Biochemist: The target is bacterial small ribosomal subunit protein uS8: MMMTDPIADMLTRIRNAVLAGRRSVEIPASKLKKALAEILQKEGFVEQIELTDAKPAMLMLTLTYRGKQPAIHHIARESKPGHRQYRPADELTSVLNGYGISIISTSQGLMTNKEARKRGIGGEVICSVY

The starting nanobody, numbered sequentially, is: QVQLQESGGGLVQAGGSLRLSCAASGTISSAILVGWYRQAPGKERELVAGILANGTIIYADSVKGRFTISRDNAKNTVYLQMNSLKPEDTAVYYCAVFFPSKEGSYRPKEYWGQGTQVTVSS

The two are predicted to dock like this:
């Protein structure tokens, strides 16, 4: 089943916010998008995640900056409709020799390439961040 | 295919300076990251300083304010000026270049130099 691409929408909103120098971005809320945002937060790319009282509900992401430099320099959709990127655990390579991450959709949920490899499970390469 | 050759390493007293150079056999202007990594004995290799495709310069926290990365695209050369050196900076320093690949940005084409030893004595 090909996922309609709400992840691509989320990543585009984040990328546009970063390019515009904005410190926050609103994204229509969903469990999948919240899970992805939580990984970004754990990895230091997002400072805070808030669920708004708006209708429909939105995730407000506060983007991490170190001075004037955003923590996110690059964020890209990897697996796309028509060209899915499934990889076994041993093919989940280090992004820029560990400087960046990829986020993997596995049978156990979303996780980083490092965590997926540690668990010995493969999955779909959703996006890369650095 | 790009070949990378580092130079400028050596032995230096704490507080001293060294300038590393990395000459590339071809253009590096299209790289998504060009920079310097280091590996101390018994430790994992870590990024020291890099220049991203958009020109953004990144540094490891441990070297900020002491090291300066630069490049000369006409000469396909990357430099690392290392000032106020500490014994903790002792490592093999590697030049690395990462290019886009058709397989996706999570698997860039990567090229590494052979490394140059930097030893900082107390």
């Amino acid at each position: 089943m090909m996922m309609t691409d709400p992840i691509a929408d989320m990543l585009t909103r984040i990328r546009n916010a970063v390019l515009a120098g904005r410190r926050s971005v609103e994204i229509p809320a969903s469990k999948l998008k919240k899970a992805l945002a939580e990984i970004l937060q754990k990895e230091g790319f997002v400072e805070q995640i808030e669920l708004t009282d708006a209708k429909p509900a939105m995730l407000m992401l506060t983007l991490t900056y170190r001075g004037k430099q955003p923590a996110i320099h690059h964020i890209a959709r990897e697996s796309k409709p028509g060209h899915r990127q499934y990889r076994p655990a041993d093919e989940l390579t280090s992004v820029l020799n560990g400087y960046g991450i990829s986020i993997i959709s596995t049978s156990q949920g979303l996780m980083t390439n490092k965590e997926a490899r540690k668990r010995g499970i493969g999955g779909e390469v959703i996006c890369s961040v650095y | 295919q790009v070949q990378l050759q580092e130079s400028g390493g050596g032995l230096v007293q704490a507080g001293g300076s060294l300038r590393l150079s990395c000459a590339a056999s071809g253009t590096i202007s299209s790289a998504i990251l060009v920079g310097w990594y280091r590996q101390a004995p018994g430790k994992e290799r870590e990024l020291v300083a890099g220049i991203l495709a958009n020109g953004t310069i990144i540094y490891a926290d441990s070297v900020k304010g002491r090291f300066t990365i630069s490049r000369d695209n006409a000469k396909n050369t990357v430099y690392l000026q290392m000032n106020s050196l500490k014994p903790e900076d002792t490592a093999v320093y590697y030049c690395a270049v990462f290019f886009p690949s058709k397989e996706g940005s999570y698997r860039p084409k990567e090229y590494w130099g052979q490394g140059t030893q930097v030893t900082v004595s107390s």

Structural biologist: All structures and binding outcomes here are computed, and would need experiments to confirm them.

Biochemist: The first design changes T to L at position 56, I to M at 58, G to K at 104 and Y to F at 106. T56 touches target Q69, I58 target H73 and Y99, and G104 grazes target E78. Y106 lies against target E78 and V125, hydrogen-bonding to Q85 and R87. Would binding get stronger?

Structural biologist: No, it is predicted to weaken sharply, with no reliable bound structure. Losing the tyrosine hydroxyl or crowding position 104 could matter, but the four mutations can't be separated.

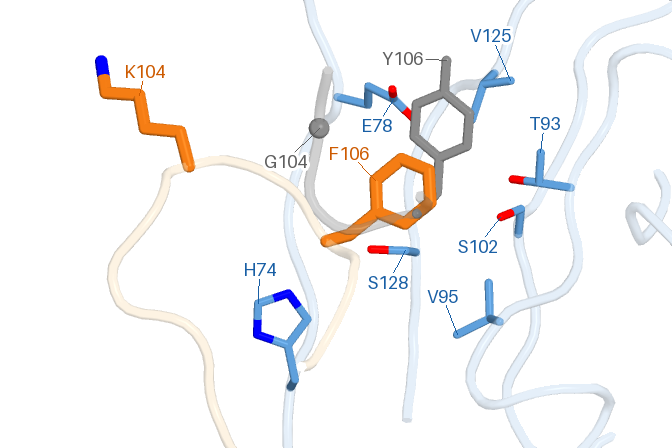
Y106F and G104K near target E78 and V125, with old side chains gray, new ones orange and target residues blue. These views use one predicted model apiece and draw its polar contacts as dashes; the description keeps to bonds found in a majority of the models.

Biochemist: Back on the starting design, would L to F at position 33 disrupt binding? This CDR1 leucine rests against target L96.

Structural biologist: Yes, severely: the prediction no longer places the nanobody with confidence. Both side chains are hydrophobic, so the rigid, larger ring probably fits this space poorly.

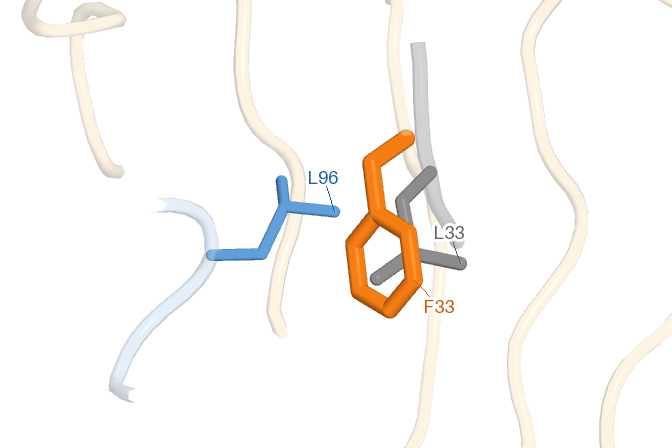
L33F beside target L96.

Biochemist: Evaluate L to F at position 52 with K to R at 102. L52, in CDR2, contacts target H73 and Y130, while K102 has no lasting partner.

Structural biologist: It probably outperforms the start, and becomes the best design so far. F52 keeps both contacts and adds target Y99, although I32 leaves target L96 and S105 loses hydrogen bonds to target E78 and S128. R102 makes no stable contact, so a ring nestling among aromatic residues is the likelier explanation, though it isn't tested alone.

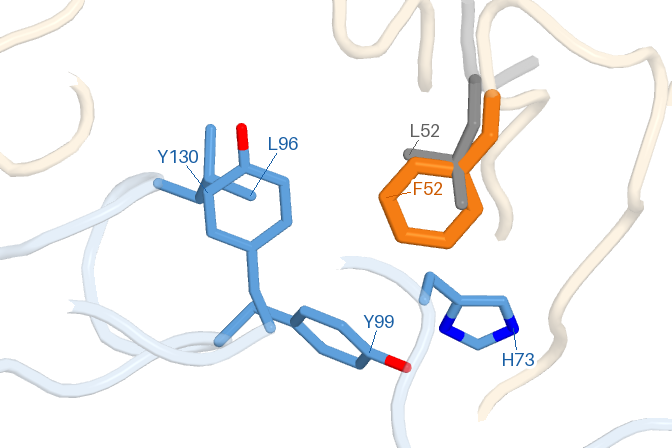
L52F among target H73, Y99 and Y130.

Biochemist: Does P to F at position 108 make a better binder? That CDR3 proline only brushes target L96.

Structural biologist: Yes, it is predicted to be better, and we keep it. F108 lies against target L96 and Y130, plausibly covering greasy surface that proline hardly reaches. Elsewhere, E44 gains a salt bridge to target K114, and S105 regains a hydrogen bond to target E78 while leaving H74.

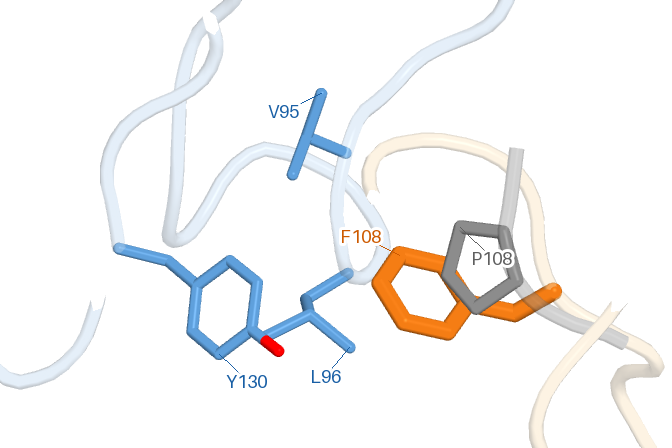
P108F near target V95, L96 and Y130.

Biochemist: Take L to Q at position 33, I to V at 57, Y to D at 106 and F to D at 108. L33 and F108 share target L96, F108 also meets Y130, and I57 grazes target Q69. Y106 contacts target E78, V125, S128 and Q85. Improvement or regression?

Structural biologist: A large predicted regression, without a dependable pose. Polar and charged groups are costly to bury against hydrophobic surface, and D106 might also repel target E78.

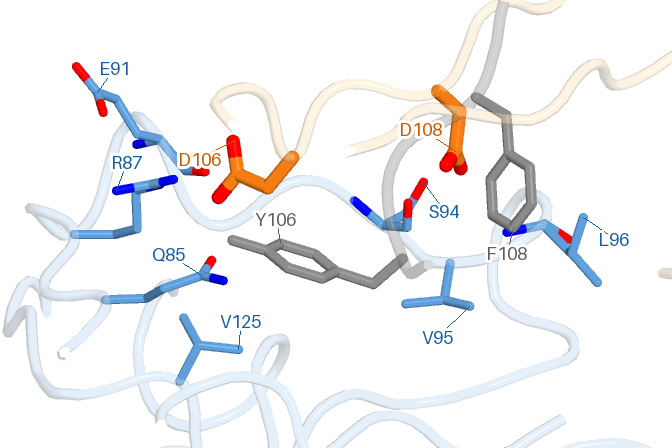
Y106D and F108D overlaid on the earlier pose, near target R87, L96 and V125.

Biochemist: Suppose we change F to Q at position 52, F to V at 98, E to Q at 103 and R to E at 107. F52 touches target H73 and Y130, F98 target L96, and E103 nothing consistently. R107 sits near the like-charged target R87 and hydrogen-bonds to E91's backbone. Would binding strengthen?

Structural biologist: No, it is expected to weaken greatly, and no convincing complex emerges. Any relief of charge repulsion is probably outweighed by removing two packing rings.

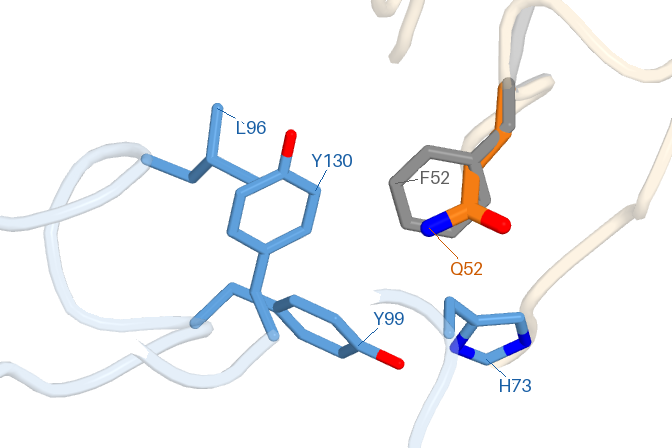
F52Q overlaid on the earlier pose, near target H73, Y99 and Y130.

Biochemist: Would K to L at position 109 disrupt binding? The lysine has no regular contact with the target.

Structural biologist: No, predicted binding looks undisturbed. Leucine finds no partner either, which may explain the indifference. The mutation isn't adopted here.

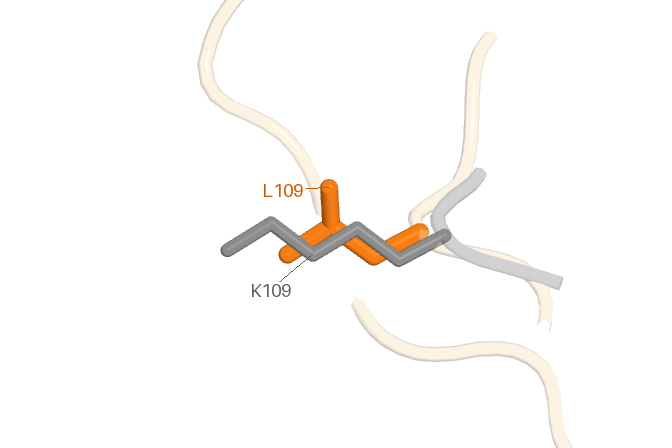
K109L, with no target residue close enough to draw.

Biochemist: Assess A to E at position 53, N to D at 54, R to W at 107 and K to L at 109. Only R107 engages the target, at E91's backbone and close to R87.

Structural biologist: It probably outperforms the best design so far, and all four carry forward. W107 rests on target T93, E53 and D54 skim target H73, and L109 stays free. Trading a repelled positive charge for a packing ring may help. Only the mutation at 109 has been tried alone, and it was neutral.

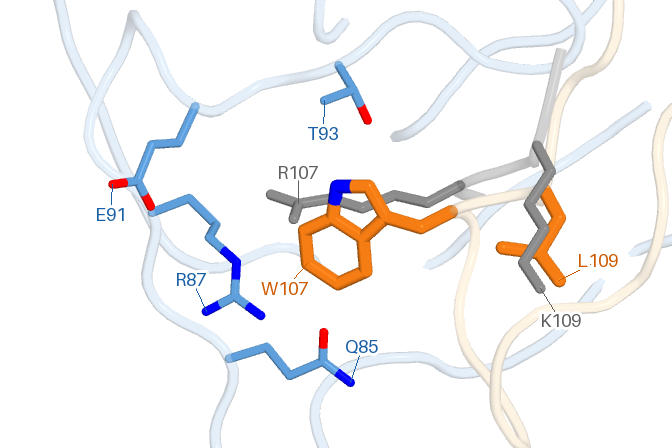
R107W and K109L, with target Q85, R87, E91 and T93.

Biochemist: Is the binder better with F to I at position 98? This CDR3 ring presses on target L96.

Structural biologist: No, it is predicted to be much poorer. I98 still touches target L96 and Y106 gains a hydrogen bond to target E91's backbone, but L33 loses its hold on L96. Perhaps the flat ring organizes the cluster around that leucine in a way a branched side chain can't.

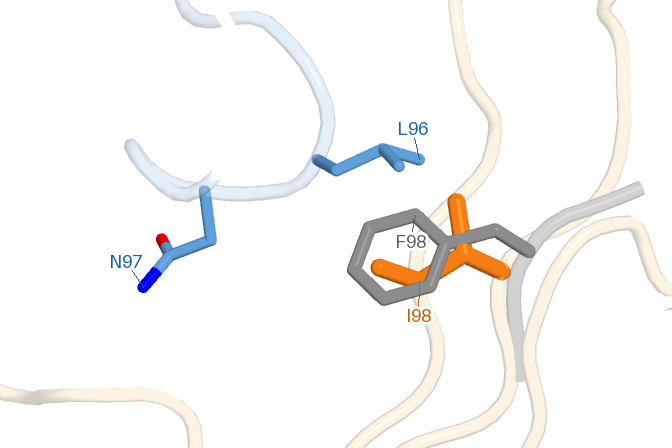
F98I beside target L96 and N97.

Biochemist: Consider F to L at position 52, E to S at 53, G to H at 104 and W to S at 107. F52 contacts target H73, Y99 and Y130, and W107 target T93. E53 and G104 graze target H73 and E78, respectively. Is that a gain or a loss?

Structural biologist: A large predicted loss. L52 keeps only target H73, and both serines lack steady partners. H104 hydrogen-bonds to target Q85 and R87, and T56 reaches target H73, but these apparently can't replace the lost aromatic packing.

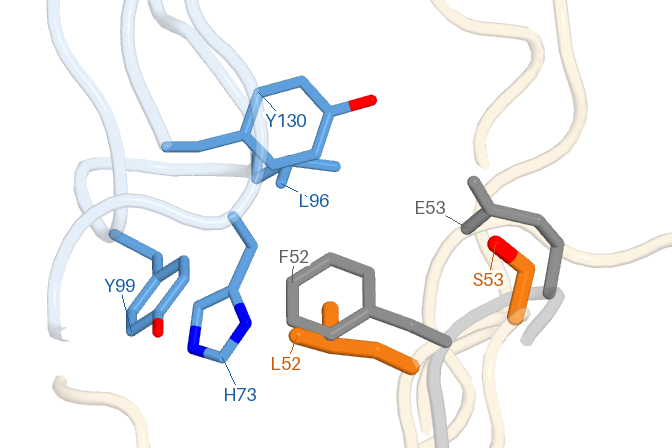
F52L and E53S near target H73, Y99 and Y130.

Biochemist: Would F to Y at position 52 with G to N at 104 tighten binding? Again, F52 sits among target H73, Y99 and Y130, and G104 skims target E78.

Structural biologist: No, predicted binding falls steeply, leaving no trustworthy pose. The added hydroxyl may be hard to accommodate, or asparagine may disturb the loop; either could be responsible.

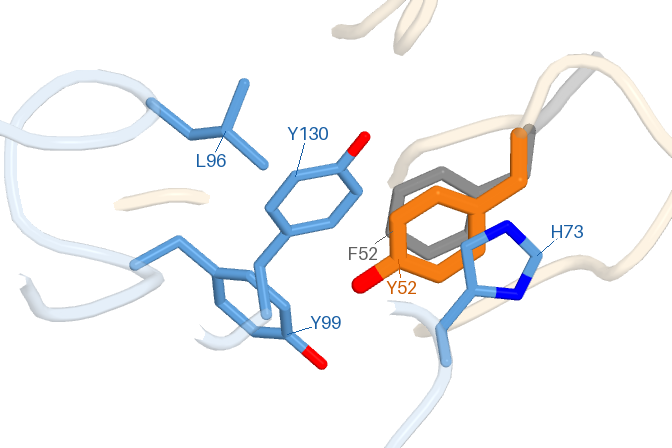
F52Y near target H73, L96, Y99 and Y130.

Biochemist: Would E to G at position 103 with G to S at 104 harm binding? E103 has no steady partner, and G104 just reaches target E78.

Structural biologist: No, modelled binding stays about level, so neither is kept. G103 remains free, while S104 hydrogen-bonds to target E78. S105 and Y106 add hydrogen bonds involving backbone atoms with target S128 and T93, and Y106 touches target S102. The extra contacts don't explain the tie, but glycine at 104 seems replaceable in this setting.

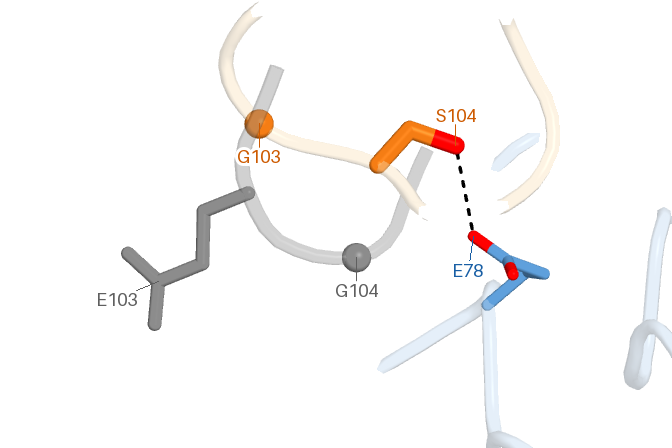
G104S and E103G near target E78.

Biochemist: How does E to Q at position 53 with Y to W at 106 compare? E53 brushes target H73, and Y106 lies on target E78 and V125.

Structural biologist: It probably matches the best design so far, which stays. W106 keeps both contacts and adds target R87, and I57's backbone hydrogen-bonds to target Q69. However, Q53 loses touch with the target and W107 leaves target T93. Gains and losses may cancel.

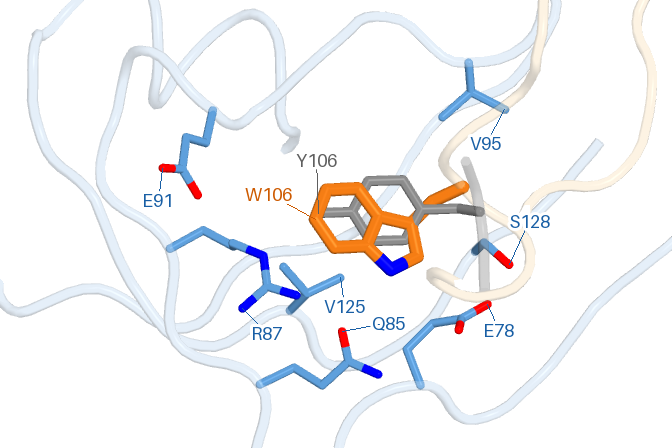
Y106W near target E78, R87 and V125.

Biochemist: Does I to P at position 57 give a better binder? By now this CDR2 isoleucine makes no persistent target contact.

Structural biologist: No, they're predicted to be on par, and isoleucine stays. Proline makes no contact either, and the backbone apparently tolerates its constraint.

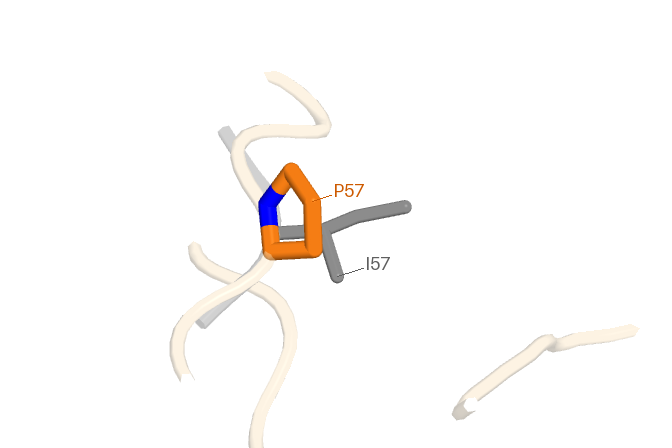
I57P, with no target residue near enough to show.

Biochemist: Take F to L at position 98, G to R at 104, Y to L at 106 and F to V at 108. Both phenylalanines contact target L96, with F108 also on Y130. Y106 covers target E78 and V125, and G104 grazes E78. Improvement or regression?

Structural biologist: A major predicted regression, with no credible bound arrangement. Three rings become smaller aliphatic groups, suggesting that hydrophobicity without the right shape is insufficient, though R104 could contribute.

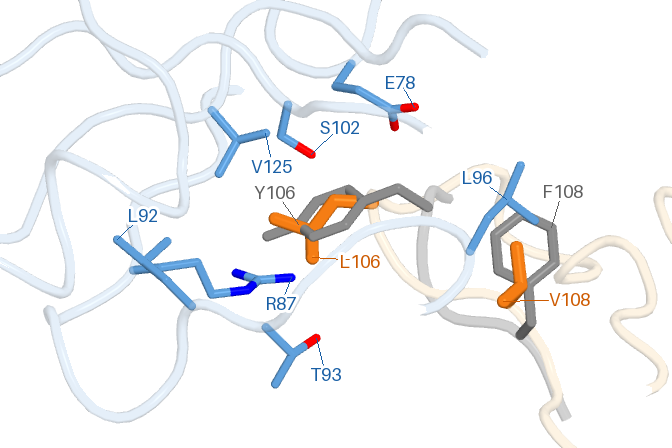
Y106L and F108V near target E78, L96 and V125.

Biochemist: Would binding strengthen with L to I at position 33, F to H at 52, F to P at 98 and G to A at 104? L33 and F98 meet target L96, F52 meets target H73, Y99 and Y130, and G104 skims target E78.

Structural biologist: No, it is expected to weaken drastically, and the pose is unresolved. Two partners of target L96 change shape while position 52 becomes more polar, which plausibly undermines the hydrophobic core.

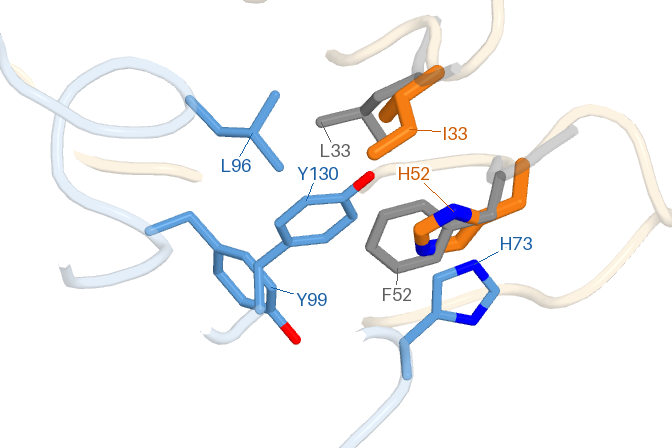
F52H and L33I overlaid on the earlier pose, near target H73, L96 and Y130.

Biochemist: Would F to W at position 52, I to N at 58, F to W at 98 and G to A at 104 disrupt binding? F52 touches target H73, Y99 and Y130, I58 target Y99, F98 target L96, and G104 barely reaches target E78.

Structural biologist: Yes, predicted binding is badly disrupted, with no confident placement. The tryptophans may be too bulky, and asparagine removes a greasy partner from target Y99, but individual effects are unknown.

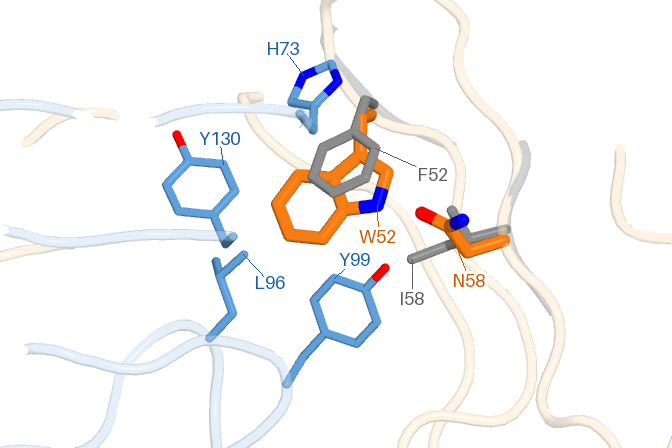
F52W and I58N overlaid on the earlier pose, near target H73, Y99 and Y130.

Biochemist: Which design is best overall?

Structural biologist: The one with F52, E53, D54, R102, W107, F108 and L109. It is predicted to bind far better than the start, with a moderately confident interface: QVQLQESGGGLVQAGGSLRLSCAASGTISSAILVGWYRQAPGKERELVAGIFEDGTIIYADSVKGRFTISRDNAKNTVYLQMNSLKPEDTAVYYCAVFFPSREGSYWFLEYWGQGTQVTVSS

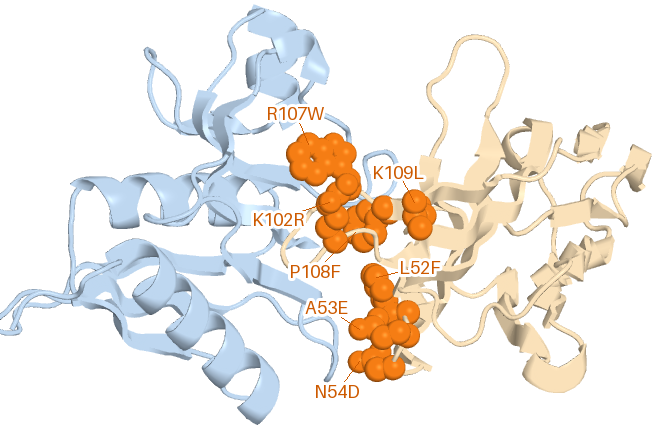
The final complex, with the target pale blue, the binder pale orange and side chains differing from the start as orange spheres.

Biochemist: What does this target want from a binder?

Structural biologist: The predictions favor closely fitted hydrophobic side chains around target L96, Y99 and Y130. The best evidence is for leucine at binder position 33 and phenylalanine at 98 and 108, each tested by a single mutation. They also favor phenylalanine at 52, a large aromatic at 106 over target E78 and V125, and tryptophan at 107 on target T93, though that evidence comes from combinations.

Around this core, binder L47 and I58 contact target Y99, while framework Y37, R45 and W112 hold the target's L96–N97 loop; those framework residues are never varied. Positions 57 and 109 look tolerant. The predictions argue against a ring at 33, shrinking the core aromatics or making them polar, and probably against long side chains at 104. Added hydrogen bonds don't appear to compensate for lost packing.